The target is a BAG domain protein from Strongyloidea.

Target sequence: MNFKDNDKILIMGKVSSSLKDDPGFSALVAYEKANLVGLQKQHEQIESDLSAMELNFLDVQKSLEMVKRMEKRLANFTETSMKHLEALDGLSIIGELTSEAQAVRNREKRKSLIDGINTLLNGNDKHVRRLEEYKKKLLGEIIE

Starting binder: MKKIIRSSSSSSSSGSSFSPSDIEAMIHFLARFIAESDESEDEVIEIIRQFIEFLKRNGVDPSIIEVFERKLRRAIRRR

Co-folded model of the target and the binder:
């Protein structure tokens, strides 16, 4: 009936905890390269575009079109960042063969990535306020 | 913001209130803006004209404006 879990033991083809490169740590590094490097670049590009837009070199109609598109970019940035936080939270980084020392490293790596994303989110919130102030200036509601 | 006028007398290409890197940033921003929209050829022409007029209003030397106009047109063709 409940034969001992020899099936799990008989999966002895499992790698003997030789801890060259832990799968959990590798998954975090792969996630960072695949998703978060690009996120950082998007944040930097948004900053550059906001700085250029604030030089106010187009007429009001075109400038308001730029504002509208930037609002969408900022909202998409927030949504994408939140999905990355959720994905990192759900990533399996500790398994049966993960040593305690490696588990600590894996949790520290994940925390570092999460902290990085939260930093970008905080910066994006500042971009939102900056864009709102620019929009008010364009509409002529507040001059100072 | 646009009132920051340095001690330089009237518009001078070397003393403009915008650095070359500021103008490069405008070019890259415009190229992205145009690539992300369905701007007609007439709208693109108008955007280029507004960019050139902005440089003139801010005292950029005409020969330098010509250089940056060519850069903008090239950037638009690439993306």
């Amino acid at each position: 009936m409940n034969f001992k879990d020899n099936d799990k033991i008989l999966i002895m083809g499992k790698v003997s905890s030789s801890l060259k490169d832990d799968p959990g740590f590798s998954a975090l590094v792969a996630y960072e390269k695949a998703n978060l490097v690009g996120l950082q670049k998007q944040h930097e590009q948004i900053e550059s575009d906001l700085s250029a837009m604030e030089l106010n070199f187009l007429d009001v109609q075109k400038s308001l079109e730029m504002v509208k598109r930037m609002e969408k970019r900022l909202a998409n940035f927030t949504e994408t960042s939140m999905k990355h936080l959720e994905a990192l939270d759900g990533l399996s980084i500790i398994g049966e063969l993960t040593s305690e020392a490696q588990a600590v490293r894996n949790r520290e790596k994940r925390k570092s990535l999460i902290d990085g994303i939260n930093t970008l989110l905080n910066g994006n919130d500042k971009h939102v306020r900056r864009l709102e102030e620019y929009k008010k200036k364009l509409l002529g509601e507040i001059i100072e | 913001m646009k009132k920051i006028i340095r001690s330089s007398s009237s518009s001078s290409s070397s003393g403009s209130s915008f650095s070359p890197s500021d103008i490069e940033a405008m070019i890259h921003f415009l190229a992205r803006f145009i690539a992300e929209s369905d701007e007609s050829e007439d709208e693109v022409i108008e955007i280029i004209r507004q960019f050139i007029e902005f440089l003139k209003r801010n005292g950029v030397d005409p020969s330098i404006i010509e250089v940056f106009e060519r850069k903008l047109r090239r950037a638009i063709r690439r993306r």

All structures and outcomes here are computed predictions, and none was measured in a lab.

Step 1 is E46D, in helix 3 of the binder, where E46 sits near the like charge of the target's D59. The design ranks about the same, and the starting sequence remains the current lead. D46 is also near D59, so shortening the side chain probably leaves any repulsion in place.

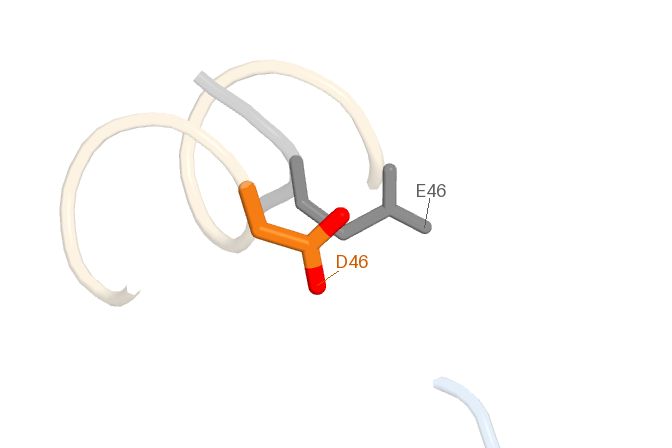
E46D, with the old side chain in gray and the new one in orange; target residues are blue in close-ups, though none is near enough to appear here. The close-ups each come from a single predicted structure, whose polar contacts are dashed; the text counts only contacts that most of the models share.

Step 2 combines D22T + I47Q + Q50A. D22, in helix 2, grazes the target's L55. In helix 3, I47 rests against the target's K62, while Q50 lies against its L58 and D59 and hydrogen bonds to both the side chain and backbone of D59. Computed binding goes down sharply, and the mutations are dropped. The binder can no longer be placed reliably, so there are no new contacts to read. Losing packing and hydrogen bonds along helix 3 together is a plausible cause, but no single mutation can be blamed.

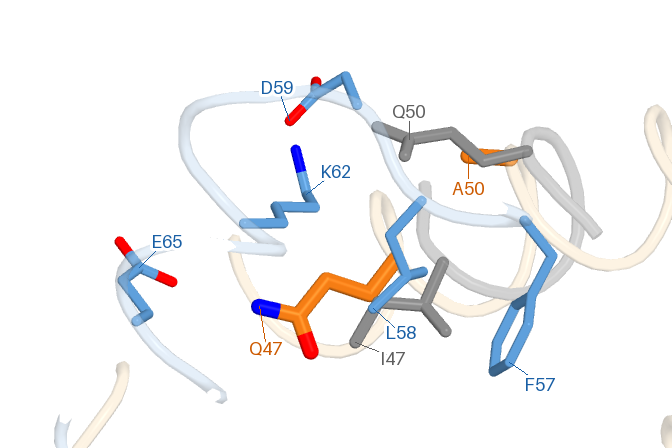
Q50A and I47Q, with the target's F57, L58, D59, K62 and E65.

Step 3 makes F51T in helix 3, replacing an aromatic ring that leans on the target's F57. This ranks better and becomes the current lead. T51 still touches F57, so the contacts alone do not explain the gain. A smaller side chain may let the target's ring settle more comfortably among the binder residues around it.

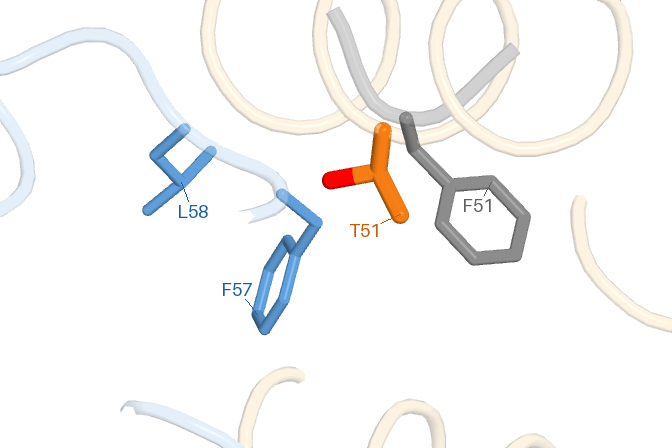
F51T beside the target's F57 and L58.

Step 4, E39D, shortens a binder loop residue that forms a salt bridge with the target's R69. The result ranks lower and is set aside. D39 keeps that bridge, but the binder's E43 loses its own bridge to the target's K62, as well as its closeness to the like-charged target residue E65. In this background, the cost may come from that nearby rearrangement.

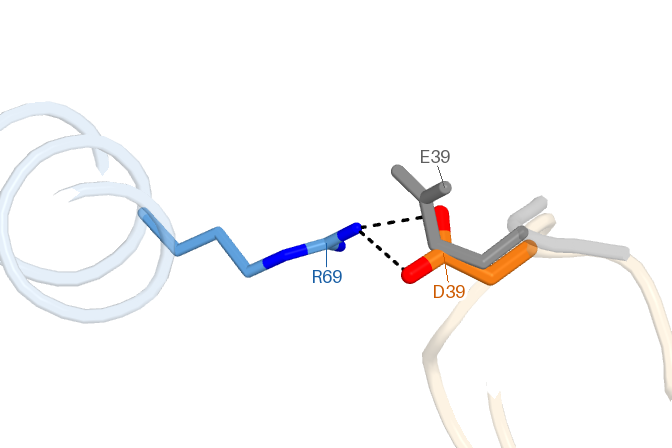
E39D and the target's R69.

Step 5 is M26W, in helix 2, where the methionine nestles against the target's loop residues L55 and F57. The design ranks far worse, so M26 stays. The tryptophan keeps both partners and also reaches the target's A52, M53 and M66. Around it, however, the binder's F29 comes off F57 and its D22 comes off L55. The bulky ring probably crowds neighbors that already fit, which shows how touching more of the target can mean fitting it less well.

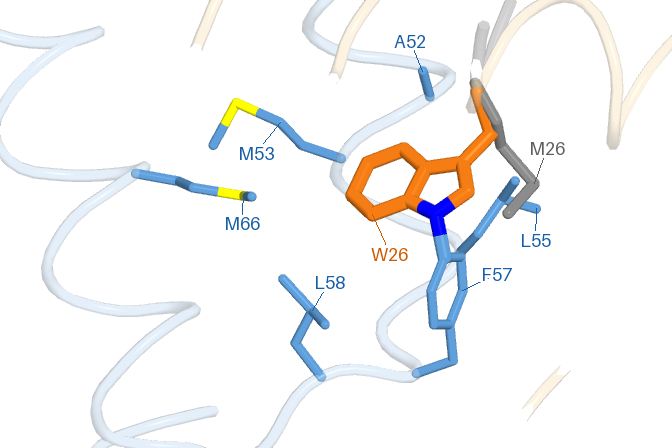
M26W among the target's A52, M53, L55, F57, L58 and M66.

Step 6 puts S37N into the binder loop, where the serine only brushes the target's R69. Computed binding goes down, and the mutation is not kept. N37 lies against R69 and hydrogen bonds to it, and the binder's F33 picks up the target's E65, while the binder's D22 loses the target's L55. These changes offer no clear explanation, although an exposed hydrogen bond often gains little because it replaces bonds to water.

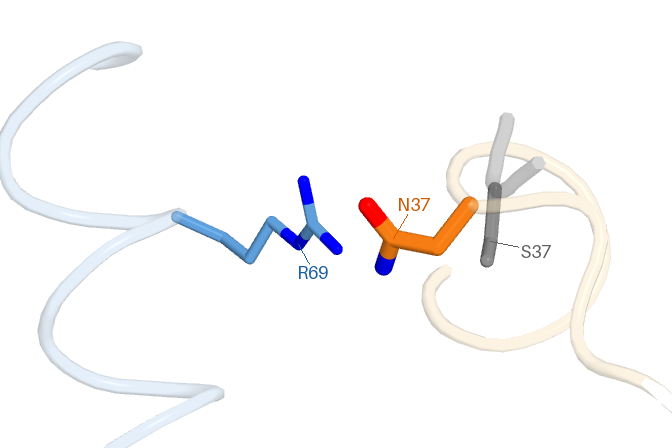
S37N next to the target's R69.

Step 7 is I47L in helix 3, where the isoleucine of the current lead touches the target's L58 and K62. The ranking hardly moves, and I47 stays in the current lead. Leucine holds the same partners and adds the target's M66, suggesting that either branched hydrophobic shape suits this spot.

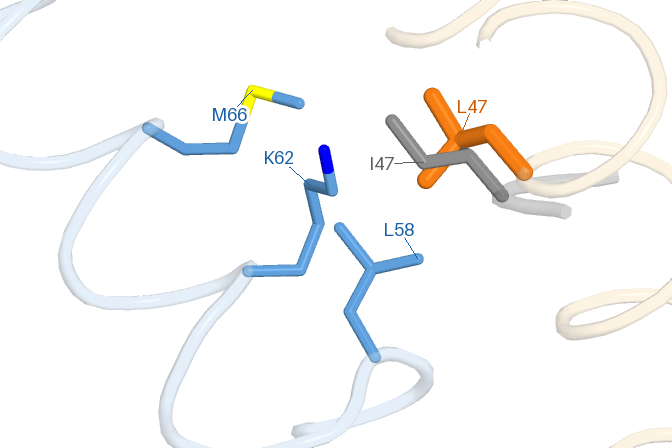
I47L with the target's L58, K62 and M66.

Step 8, R77A, removes a charged side chain from helix 4 that has no lasting contact with the target. Computed binding is essentially unchanged, and the current lead stands. The alanine has no steady partner either, as expected for a position away from the interface.

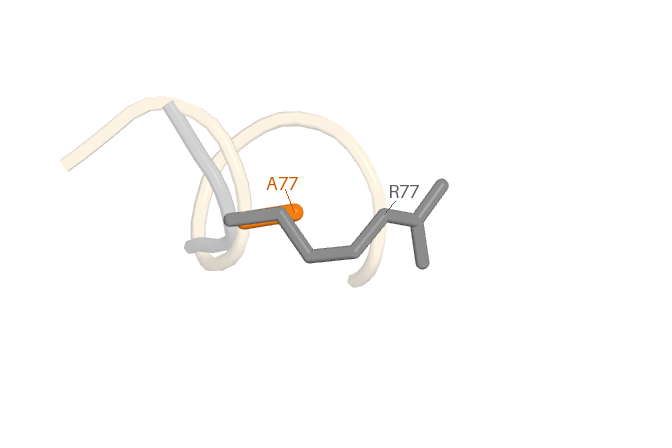
R77A, with no target residue near enough to be drawn.

Step 9 joins D22E + M26L + E39H. Beforehand, D22 rests on the target's L55, M26 on its L55 and F57, and E39 pairs with its R69. The combination ranks worse and is discarded. E22 makes no steady contact, L26 keeps only F57, and H39 trades the salt bridge for a hydrogen bond to the target's E65. The bridge from the binder's E43 to the target's K62 also goes. New contacts elsewhere, including the binder's F54 on L55, apparently fail to compensate. Weaker helix 2 packing and lost charge pairs could both contribute, and their effects cannot be separated.

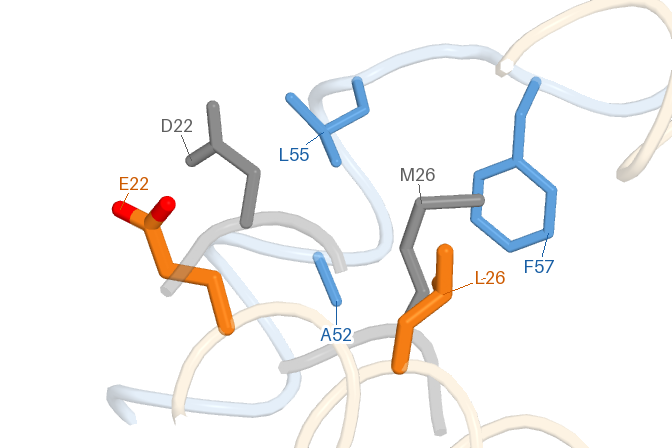
M26L and D22E, with the target's A52, L55 and F57.

Step 10 makes A25L in helix 2, where the alanine scarcely reaches the target's S48 and A52. Computed binding goes up, and the current lead now carries A25L + F51T. L25 lies against S48, S51 and A52 on the target helix. These small residues probably leave room for a larger hydrophobic side chain to cover surface that alanine leaves open.

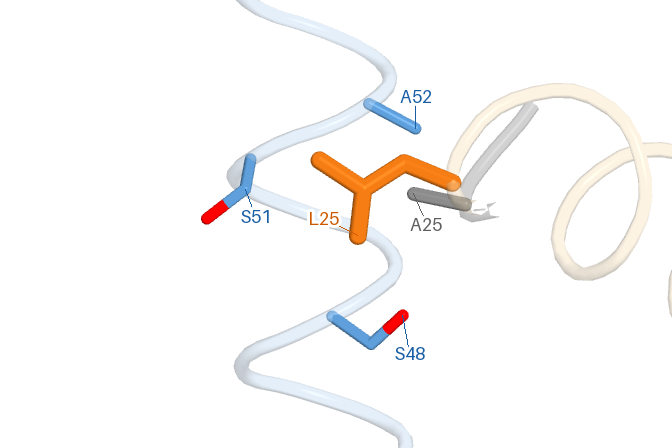
A25L and the target's S48, S51 and A52.

Step 11, M26P, returns to the methionine that sits on the target's L55 and F57. It ranks lower than the current lead and is dropped. Proline still touches both residues, but the neighboring binder residue L25 leaves the target's S48 and meets L55. Proline cannot donate a backbone hydrogen bond, so it may distort helix 2 where that helix meets the target.

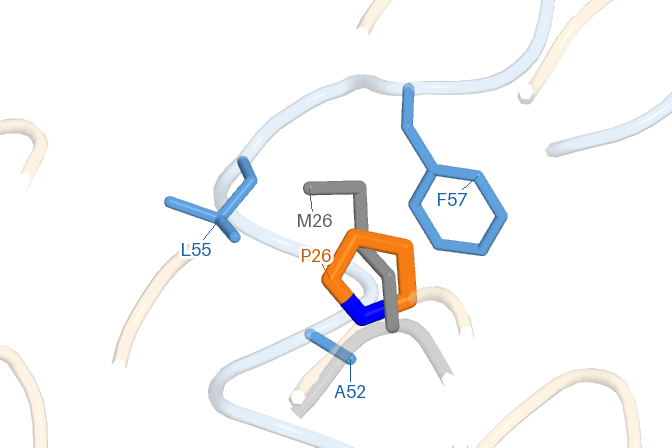
M26P with the target's A52, L55 and F57.

Step 12 is R32Q in helix 2. The arginine lies along the target's Q45 and D49 and forms a salt bridge with D49, although it is also near the target's positive R73. The design ranks worse, and R32 is retained. Glutamine only skims these residues, and the binder's L25 loses the target's S51. The salt bridge and the long side chain's packing seem to be worth more than any relief from repulsion by R73.

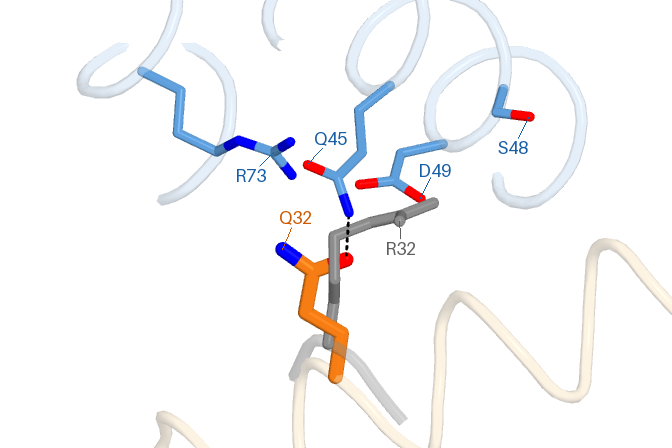
R32Q with the target's Q45, S48, D49 and R73.

Step 13 tries S37P at the loop serine that lightly touches the target's R69. This comes out about level with the current lead and is not carried forward. P37 has no steady target contact, while the binder's E39 gains a salt bridge to R69 and its E46 comes near the like charge of the target's D59. Position 37 apparently need not touch the target, and this loop seems to accept proline more readily than helix 2 does at position 26.

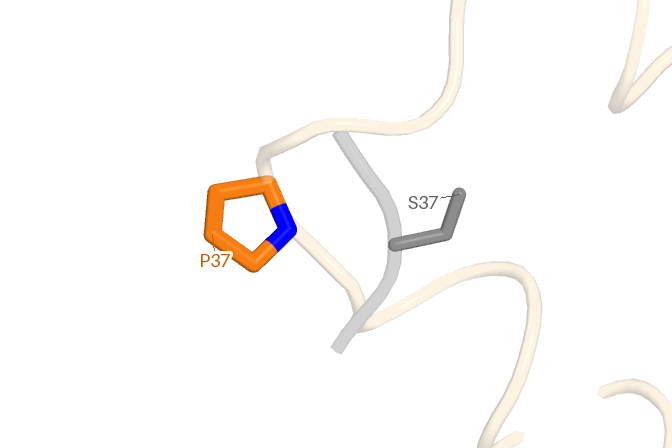
S37P, with the old binder laid onto the new pose and no target residue close enough to show.

Step 14, R74D, reverses a charge in helix 4 at a residue with no stable target partner. The ranking holds roughly steady, leaving the current lead as it is. D74 also lacks a steady contact, so its charge probably matters little to the interface.

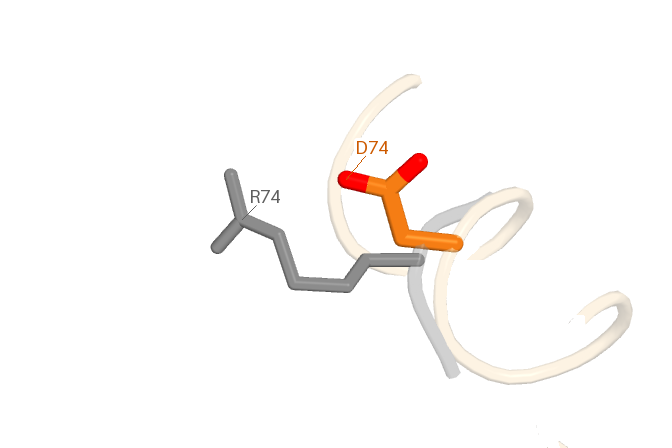
R74D, with no target residue within drawing range.

Step 15 is F33W in helix 2, enlarging a ring that rests on the target's M66 and R69. Computed binding stays about where it was, and the mutation is not adopted. W33 keeps the same partners. Elsewhere, the binder's I47 leaves the target's L58, and its Q50 loses both packing on the target's D59 and the hydrogen bond to that residue's backbone. The larger ring appears to be tolerated without offering a net benefit.

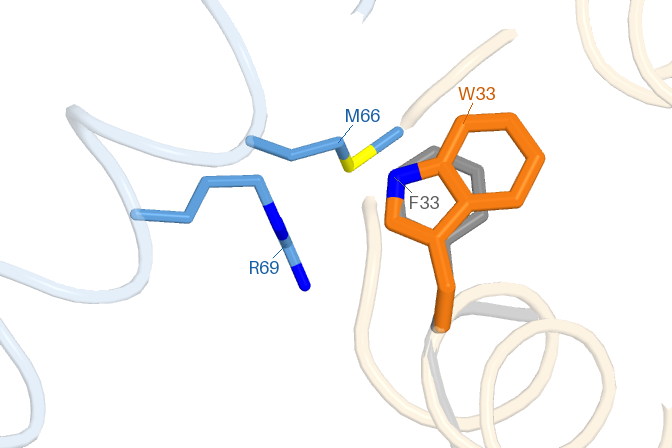
F33W beside the target's M66 and R69.

Step 16 brings together F33H + E39D + I47L. In the current lead, F33 lies on the target's M66 and R69, E39 only just reaches R69, and I47 touches the target's L58 and K62. The design ranks higher, and all three mutations enter the current lead. The binder shifts its pose: H33 keeps M66, L47 keeps K62, and D39 forms a salt bridge with R69 despite being near the target's negative E65. The binder's L25 gains the target's L55 and its F29 gains L58, while its Q50 gives up its packing and hydrogen bonds with the target's D59.

On an earlier lead, E39D alone ranks worse and I47L alone makes little difference, and F33H is never tested alone. The gain therefore belongs to the combination, perhaps because the new pose seats helix 2 more fully on the target's hydrophobic loop residues.

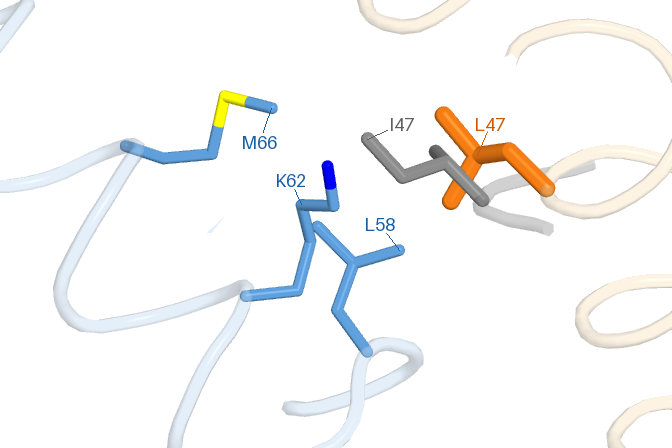
I47L, one of this step's mutations, with the target's L58, K62 and M66.

The best design overall is the one from step 16, carrying A25L + F33H + E39D + I47L + F51T. It ranks far better than the start, and its interface is predicted with confidence.

Final binder: MKKIIRSSSSSSSSGSSFSPSDIELMIHFLARHIAESDDSEDEVIELIRQTIEFLKRNGVDPSIIEVFERKLRRAIRRR

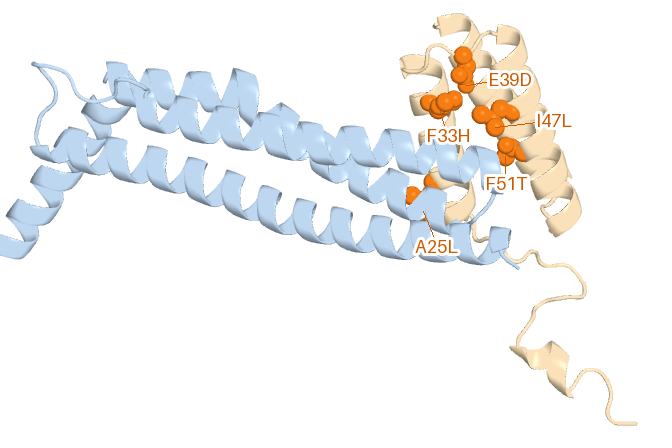
The whole final complex, with the target in pale blue, the binder in pale orange and the side chains that differ from the start as orange spheres.

The predictions favor a binder that fits hydrophobic side chains around the target's loop residues L55, F57 and L58 and the adjoining helical surface at A52, M53 and M66. Binder helix 2 carries most of this. It does best with leucine at 25 over the target's small residues and flexible methionine at 26, with F29 spanning the patch. The binder's F18, L30 and F54 also touch the loop, but like F29 they are never mutated, so their importance is inferred from contacts alone. In helix 3, threonine is favored over phenylalanine at 51, and either leucine or isoleucine serves at 47.

At the polar edges, the predictions favor arginine at binder position 32, paired with the target's D49. The best design also has an acid at 39 facing the target's R69 and histidine at 33 on its M66, though D39 and H33 are supported only as a set with L47. The hydrogen bonds of the binder's Q50 are dispensable in that pose, and the changes at binder positions 74 and 77 make little difference. The changes to avoid are tryptophan or proline at 26, glutamine at 32, asparagine at 37, E39D on its own, and the combinations D22T + I47Q + Q50A and D22E + M26L + E39H. Added bulk raises predicted binding where there appears to be room for it, as at 25, and lowers it where it seems to displace neighbors, as at 26.